The binder covers a surface of a bacterial OsmC family protein made of an exposed strand near the end of the chain and a neighbouring helix rich in lysine and arginine. An 88-residue minibinder lays its first strand along that strand and rests its own helices against the helix.

Target sequence: MITSKITYNGELRTTCEHIRSGDSFKTDAPTDNNGLGQAFSPTDTVATALGSCMLTMMGIKANSLQIDLTDSSVEITKHMAPDPRRIIKIEANLSLPSAISDKHRKILIRIANTCPVLHSLHPDIEKIITFSWVR

Starting binder: GNGRVEIRLKGPMSPALQTFAMAKVAAGDANETFTFDFTKYNRLEDVSPEELEAMEEAYREQLEELGEDDPEFIREQREAIEEFRRAQ

The two are predicted to dock like this:
């Protein structure tokens, strides 16, 4: 089964359809690469996927631990380098419930580190992942 | 209570390096920054027998909660860390 279909809409924009669900999102080139920056750029989606993947993995484990991670968030900062134009650093700042025990915090950190997006990123990309137990 | 753990990762992460990194995080403090840069000669700092034992115990406790309590697995993790250290 095809995972997704990407259609070029012109003006450096695409529509990305997830075939199984019919869900979709749009991309736009960033303002520093000829675009209007009015949606995720393609490299924004790569960096954002790291945050989404870590929260998803943590959510799966949290359910088995009977921990509610609802409203937890991650803020992603993508850094680009030239020659070739590429992602060189991703900062991921997670905001998580403060009521979680130290033992469970360490388990959730380990689970986040098992996320397949993290393992699929180029090894030269520096990943700075901060877990803030403050909510 | 509040807490903050920061993990900085760079370079190729073999299963042994990932295991070492996660064991060190498991044994660490509730508020700590960890830096794992495997792009250079991956010299691990000397790990005292006491520190290695604490890392293994903390990691074993995590594995019990994960449902992976396996003495063979724990032994293999310790041997991987020791082998990596000796290769530096």
């Amino acid at each position: 089964m095809i995972t997704s279909k990407i259609t070029y809409n012109g003006e450096l924009r695409t529509t990305c359809e997830h075939i199984r669900s019919g869900d979709s999102f749009k991309t736009d080139a960033p303002t520093d690469n000829n675009g209007l920056g009015q949606a995720f750029s393609p490299t924004d989606t790569v960096a954002t996927a790291l945050g989404s993947c870590m929260l998803t993995m943590m959510g799966i484990k949290a359910n088995s631990l009977q921990i509610d991670l609802t409203d937890s968030s991650v803020e992603i900062t993508k850094h680009m380098a030239p020659d070739p134009r590429r992602i060189i650093k991703i900062e991921a700042n997670l905001s998580l419930p403060s009521a979680i025990s130290d033992k469970h915090r360490k388990i959730l950190i380990r689970i986040a580190n098992t996320c397949p997006v993290l393992h699929s990123l180029h090894p030269d990309i520096e990943k700075i992942i901060t877990f803030s137990w403050v909510r | 209570g509040n807490g903050r753990v920061e993990i900085r990762l760079k370079g190729p992460m073999s299963p042994a390096l990932q295991t070492f990194a996660m064991a060190k995080v498991a044994a660490g403090d509730a508020n700590e920054t960890f830096t794992f840069d495997f792009t250079k000669y991956n010299r691990l700092e000397d790990v005292s027998p006491e520190e290695l034992e604490a890392m293994e115990e903390a990691y074993r406790e995590q594995l019990e909660e994960l449902g992976e309590d396996d003495p063979e697995f724990i032994r293999e993790q310790r041997e991987a860390i020791e082998e990596f250290r000796r290769a530096q």

All structures and changes in binding here are predictions, and none has been measured. Each variant is built on the best design so far, the incumbent, and compared with it. Mutations are always in the binder, and residues numbered above 88 always belong to the target.

Should I7→V, G28→Y and L66→K together be expected to gain binding? No, predicted binding falls sharply. In the incumbent, I7 pairs its backbone with I129, the backbone of loop residue G28 hydrogen-bonds to K106, and L66 rests on I107. The variant has no reliable pose, so the loss cannot be traced to one mutation.

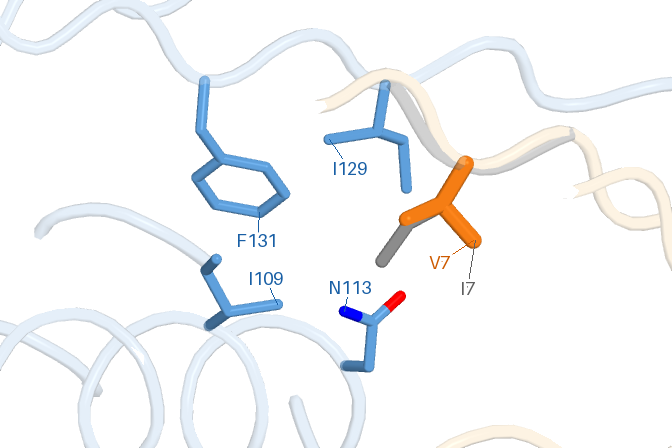
I7→V beside target I109, N113, I129 and F131, with the old side chain gray, the new one orange and target residues blue. Here and below, any dashes link polar atoms that lie close in one sampled model; the discussion ignores those that don't recur across predictions.

If the binder carried E65→F, would its predicted binding get stronger? Yes, it would. In the second helix, E65 forms a salt bridge with K103. Phenylalanine gives that up but still packs on the lysine, and its backbone hydrogen-bonds to it. Binder D69 also reaches target K61 and L65, so the benefit may come partly from a shifted fit. This variant becomes the incumbent.

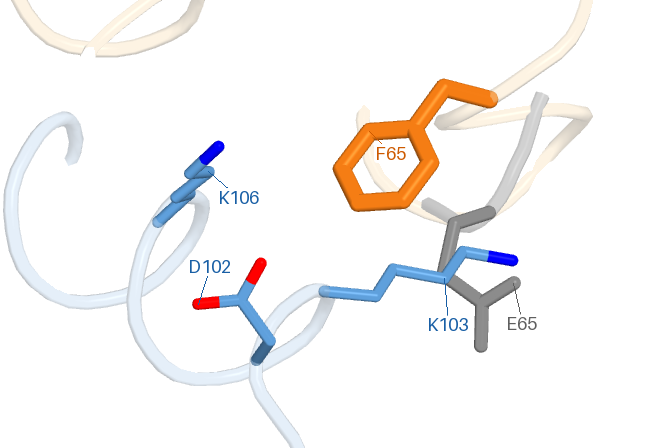
E65→F near target D102, K103 and K106, with the old binder laid onto the new pose.

Is G11→I predicted to lose or gain affinity? It loses a great deal, and no dependable pose emerges. G11 sits just past the first strand and makes a backbone hydrogen bond with P123. A branched side chain may crowd this spot or forbid a bend that glycine allows.

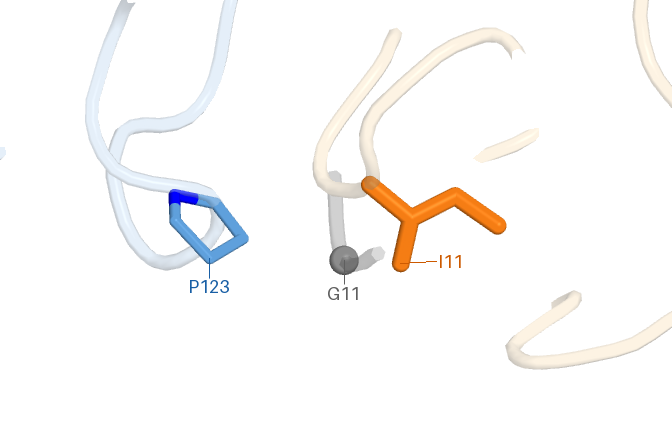
G11→I beside target P123.

Should V5→T count as a predicted gain in binding? No, it is neutral. Threonine has nearly valine's shape and likewise packs on I109 and pairs with the backbone of F131. Some neighbouring contacts slip, and the incumbent stays.

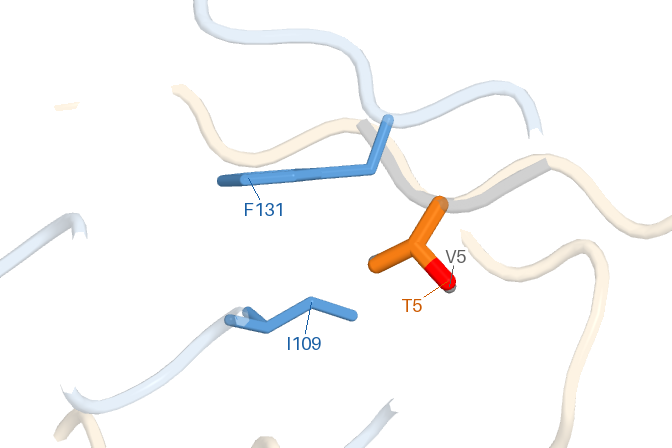
V5→T beside target I109 and F131.

With V25→D, A27→Y, P71→L and F73→M, would modelled binding strengthen? No, it would weaken greatly, leaving no trustworthy pose. Binder V25, A27 and P71 only graze I109, K106 and target K61, respectively, while F73 packs on R110. A charge beside the greasy I109 could be costly, but no mutation is tested separately.

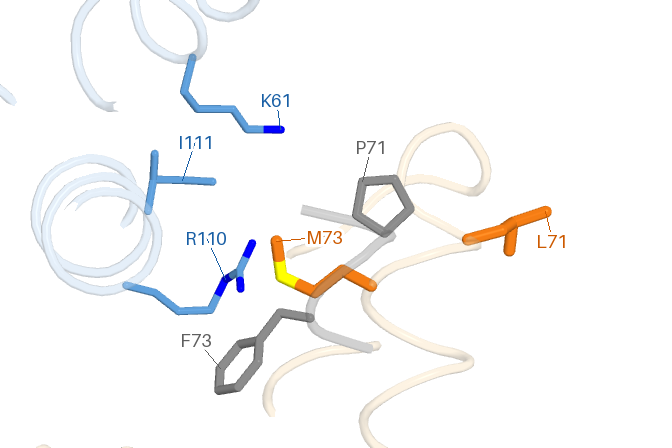
F73→M and P71→L near target K61, R110 and I111, with the variant laid onto the earlier design's pose.

Does combining G1→S, V5→T and A30→M lose or gain predicted affinity? It loses affinity. Loop residue A30 hardly reaches D102, whereas methionine lies against R105, K106 and W133. T5 keeps valine's contacts. S1 retains the backbone bond to R105 but drops the one to S98, and binder D70 stops packing on R110. Added contact evidently does not guarantee a gain.

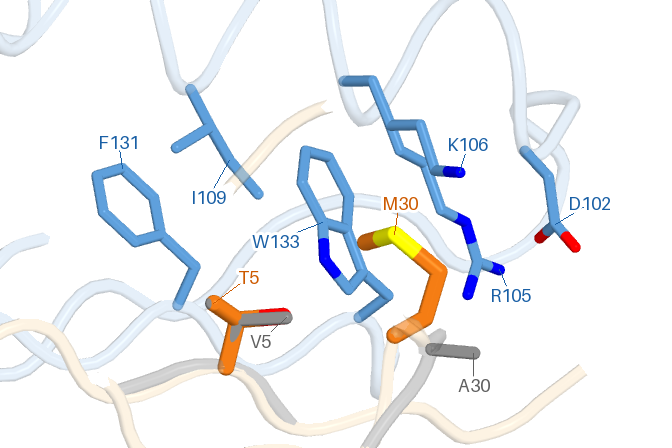
V5→T and A30→M among target D102, R105, K106, I109, F131 and W133.

Should V5→T and A30→M with F84→L be expected to gain binding? Yes, predicted binding improves, and all three are carried forward. M30 again covers R105, K106 and W133, and T5 behaves as before. Position 84, in the third helix, has no lasting target contact with either side chain. Methionine's reach is an appealing explanation, but the previous variant has it too, so the credit stays with the combination.

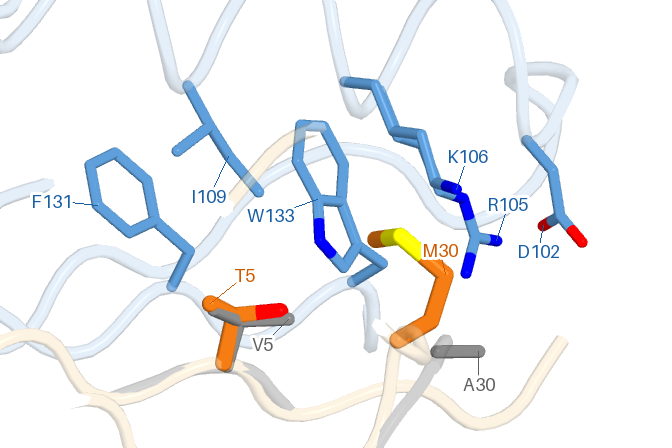
V5→T and A30→M with target D102, R105, K106, I109, F131 and W133.

If the binder carried G1→S, F36→Y and F65→E, would it be predicted to bind more strongly? No, much more weakly. S1 adds a backbone bond to R105, and position 36 stays off the interface. F65, which by now only brushes K103, gives way to a glutamate whose backbone bonds to it. Binder K10 loses its packing on D124 and E126, but the cause of the drop is unresolved.

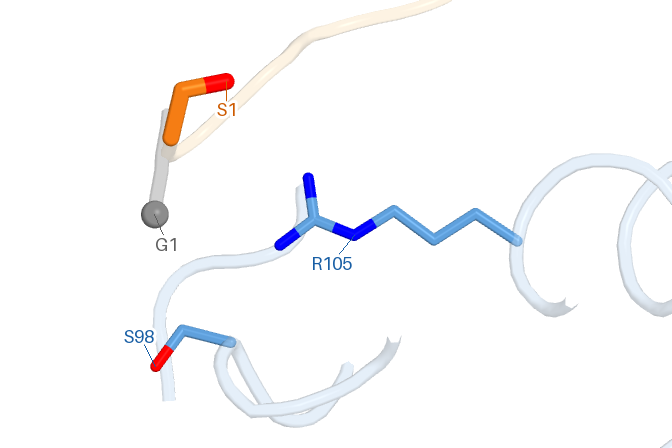
G1→S near target S98 and R105.

What about T5→N, I7→F, M22→G and L66→D: is affinity computed to fall or rise? It falls steeply. The strand stays paired, N5 trades packing on I109 for a hydrogen bond to W133, and F7 packs on I109 and F131. However, G22 abandons methionine's hold on R110 and N113, and D66 leaves I107. Stripping nonpolar cover from the target helix is a plausible cause.

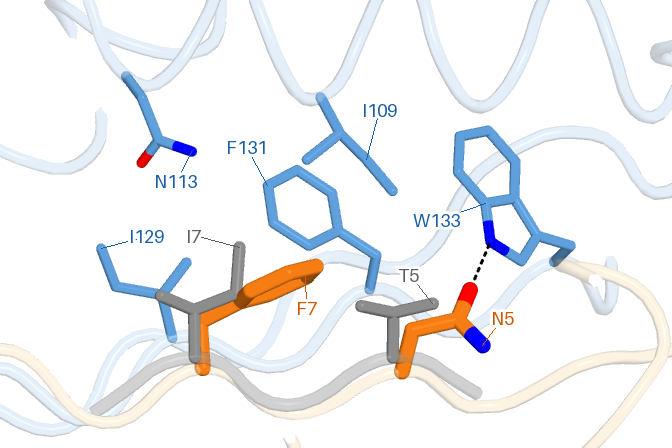
I7→F and T5→N near target I109, N113, I129, F131 and W133.

Should G3→A, R4→K and F65→L be considered a predicted gain? No, binding is about level, and the incumbent stands. A3 preserves the backbone pairing with W133, K4 packs on T130 as arginine does, and L65 of the binder makes a backbone bond to K103. These conservative swaps change little.

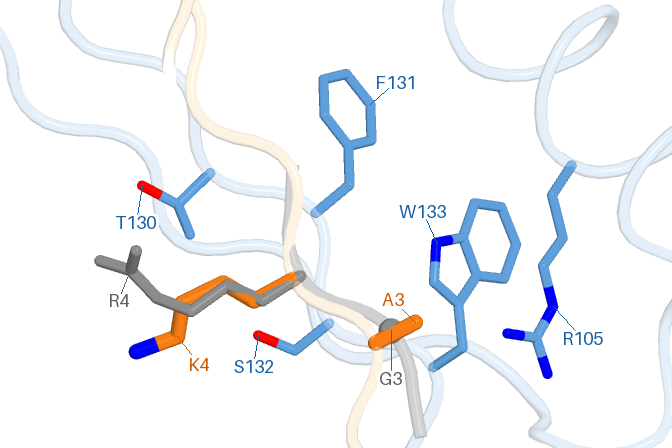
G3→A and R4→K beside target R105, T130, F131, S132 and W133.

Would F65→E alone make modelled binding stronger? No, it would weaken it greatly. Glutamate packs on K103, which phenylalanine only skims, but the original salt bridge does not return. Binder P12 loses P123 and binder D69 loses target K61, both contacts that arrived with phenylalanine. Position 65 seems to influence how the binder sits in this background.

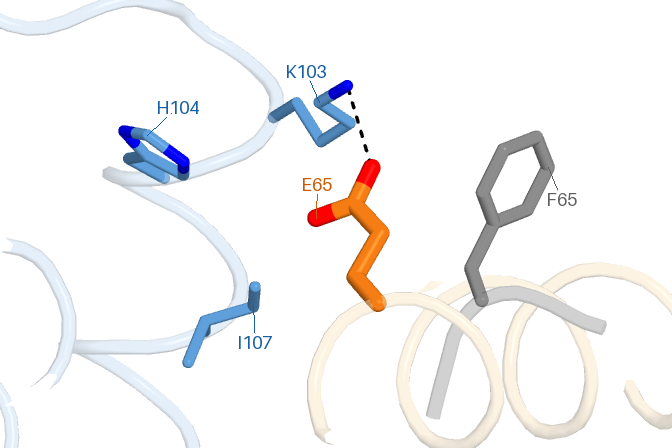
F65→E near target K103, H104 and I107, with the old binder laid onto the new pose.

Do R4→S, K10→V and D69→M together lose or gain predicted affinity? They lose heavily. Serine scarcely reaches T130, where arginine packs. V10 still lies on D124 and E126, but offers these acids no positive charge. M69 gives up aspartate's salt bridge with K103 and its contacts with target K61 and L65. Poorer charge matching may contribute.

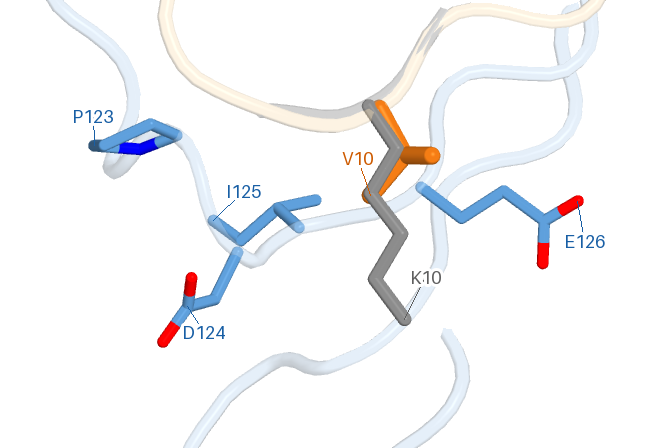
K10→V beside target P123, D124, I125 and E126.

Should I7→A be expected to gain binding? No, the predicted loss is large. The backbone bond to I129 survives, yet along the same strand binder G3 loses its pairing with W133 and L9 its packing on L118. Isoleucine's bulk and preference for strands probably help hold this segment in place.

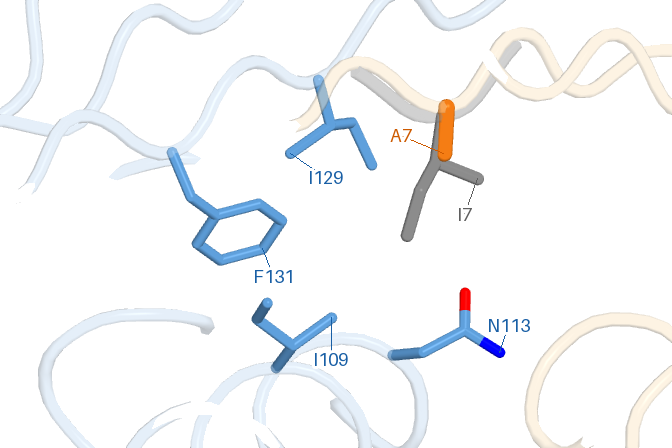
I7→A beside target I109, N113, I129 and F131.

If the binder carried T33→V, L63→K and F65→E, would predicted binding get stronger? Yes, and this becomes the incumbent. Positions 33 and 63 make no steady target contact before or after. Where F65 grazes K103, glutamate now forms a salt bridge with K106, and binder D70 packs on R110. Since F65→E alone does badly, its companions presumably change the setting in which it acts.

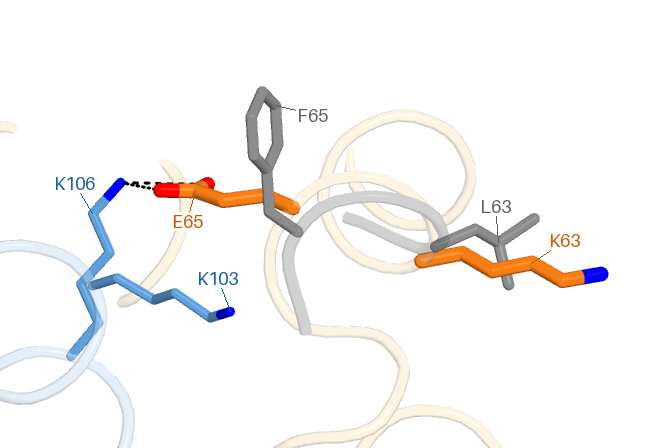
F65→E and L63→K with target K103 and K106.

Is the variant with G1→S, F34→R, F36→Y and L44→D predicted to lose or gain affinity? It gains, and all four are kept. S1 turns a glancing contact into a backbone bond to R105, and binder M30 now also engages D102. The other three positions lie off the interface. G1→S also appears in losing variants, so the contacts do not settle what helps.

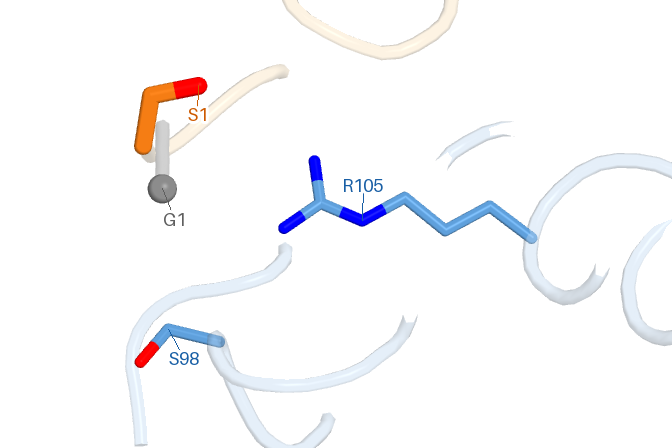
G1→S beside target S98 and R105.

Should G3→K, R4→N, R8→L and F73→Y count as a predicted gain? No, binding drops sharply. L8 still packs on I128 and Y73 on R110. But K3 loses glycine's backbone pairing with W133 and lies against T130, while N4 leaves T130 to pair with F131. The start of the strand appears to have slipped out of register, which may explain the loss.

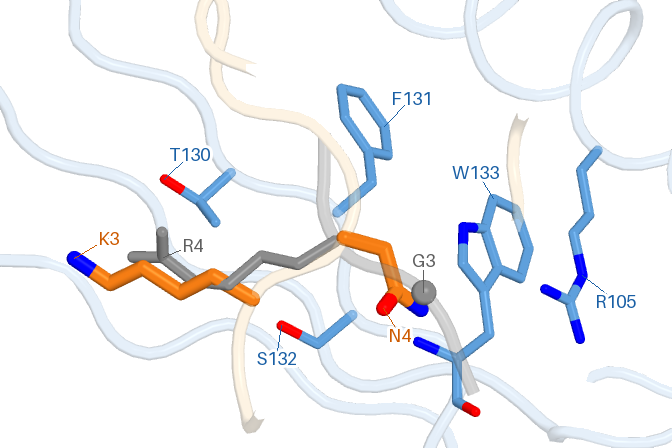
R4→N and G3→K near target R105, T130, F131, S132 and W133.

With Q18→L, D29→T and F73→N, would computed binding strengthen? No, it would stay about the same, so none is kept. Position 18 only brushes H119 either way, T29 removes a negative charge close to D102, and N73 packs on R110 as phenylalanine does. Any relief from repulsion may be offset as binder N31 loses its hydrogen bond to R105.

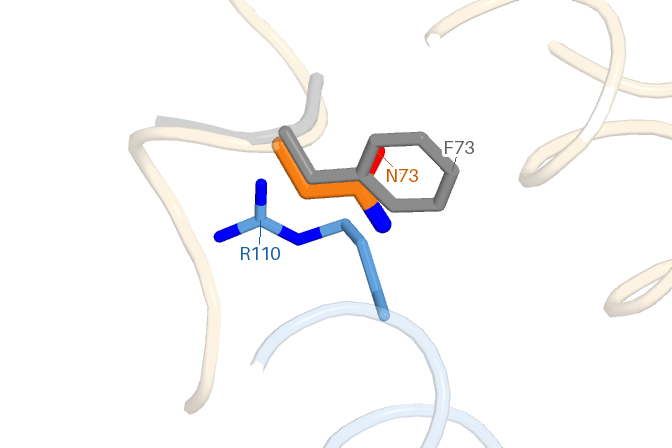
F73→N beside target R110.

Does D70→K lose or gain modelled affinity? It loses a lot. This loop aspartate packs on I107 and R110 and forms a salt bridge with the arginine. Lysine gives all that up and ends near the like charge of target K61, while binder E65 and L66 lose K106 and I107. The basic surface appears to need an acid here.

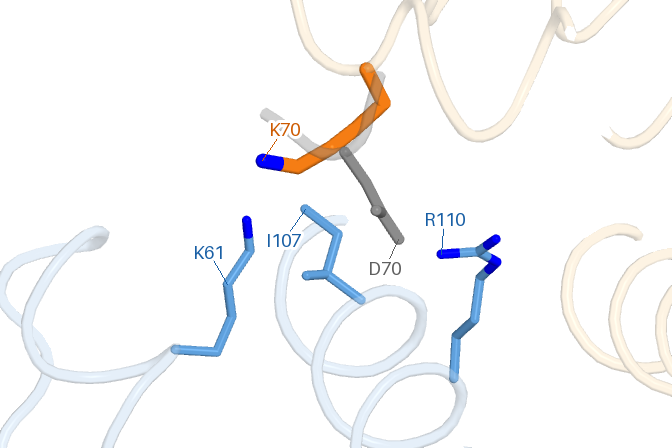
D70→K near target K61, I107 and R110.

Should E6→D be expected to gain binding? No, the prediction is neutral, and the incumbent remains. The shorter acid exchanges packing on I128 for packing and a hydrogen bond with T130, while binder R8 gains a salt bridge to E126. The two arrangements seem to serve about equally well.

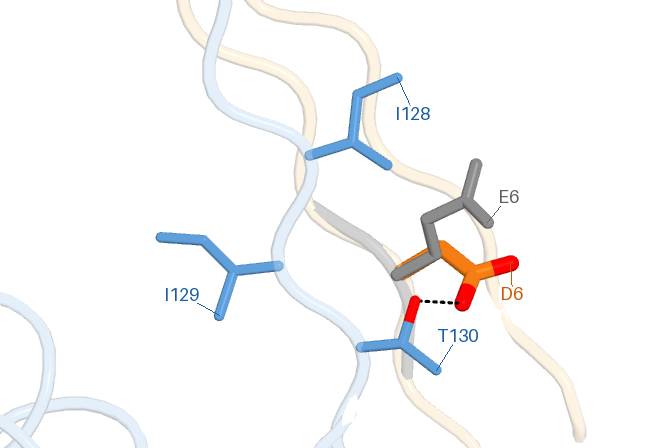
E6→D beside target I128, I129 and T130.

The best design overall carries G1→S, V5→T, A30→M, T33→V, F34→R, F36→Y, L44→D, L63→K and F84→L, with position 65 back at its original glutamate. It is predicted to bind far better than the starting binder, with a confidently modelled interface.

Final binder: SNGRTEIRLKGPMSPALQTFAMAKVAAGDMNEVRTYDFTKYNRDEDVSPEELEAMEEAYREQKEELGEDDPEFIREQREAIEELRRAQ

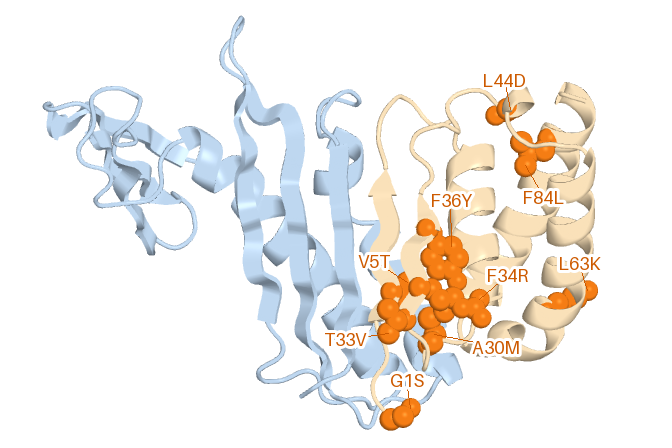
The whole final complex, with the target pale blue, the binder pale orange and side chains that differ from the start as orange spheres.

The predictions favor a binder whose first strand stays in register, with positions 3, 5, 7 and 9 pairing with W133, F131, I129 and K127. They favor a small residue at 3, valine or threonine at 5, isoleucine at 7 and glycine at 11. Either acid serves at 6. Alanine at 7 and isoleucine at 11 are each enough to cause a large predicted loss.

Against the target helix, the favored design places nonpolar M22, M30 and L66 over R110, R105 and I107, although these are tested only in combinations. Acids meet the positive charges, with binder D69 at K103 and D70 and E76 at R110, and lysine at 70 is the clearest charge to avoid. Position 65 depends on its setting: phenylalanine wins in earlier backgrounds, and glutamate is favored once V33 and K63 accompany it and it reaches K106. The predictions therefore favor keeping such combinations together, including residues that make no steady contact with the target.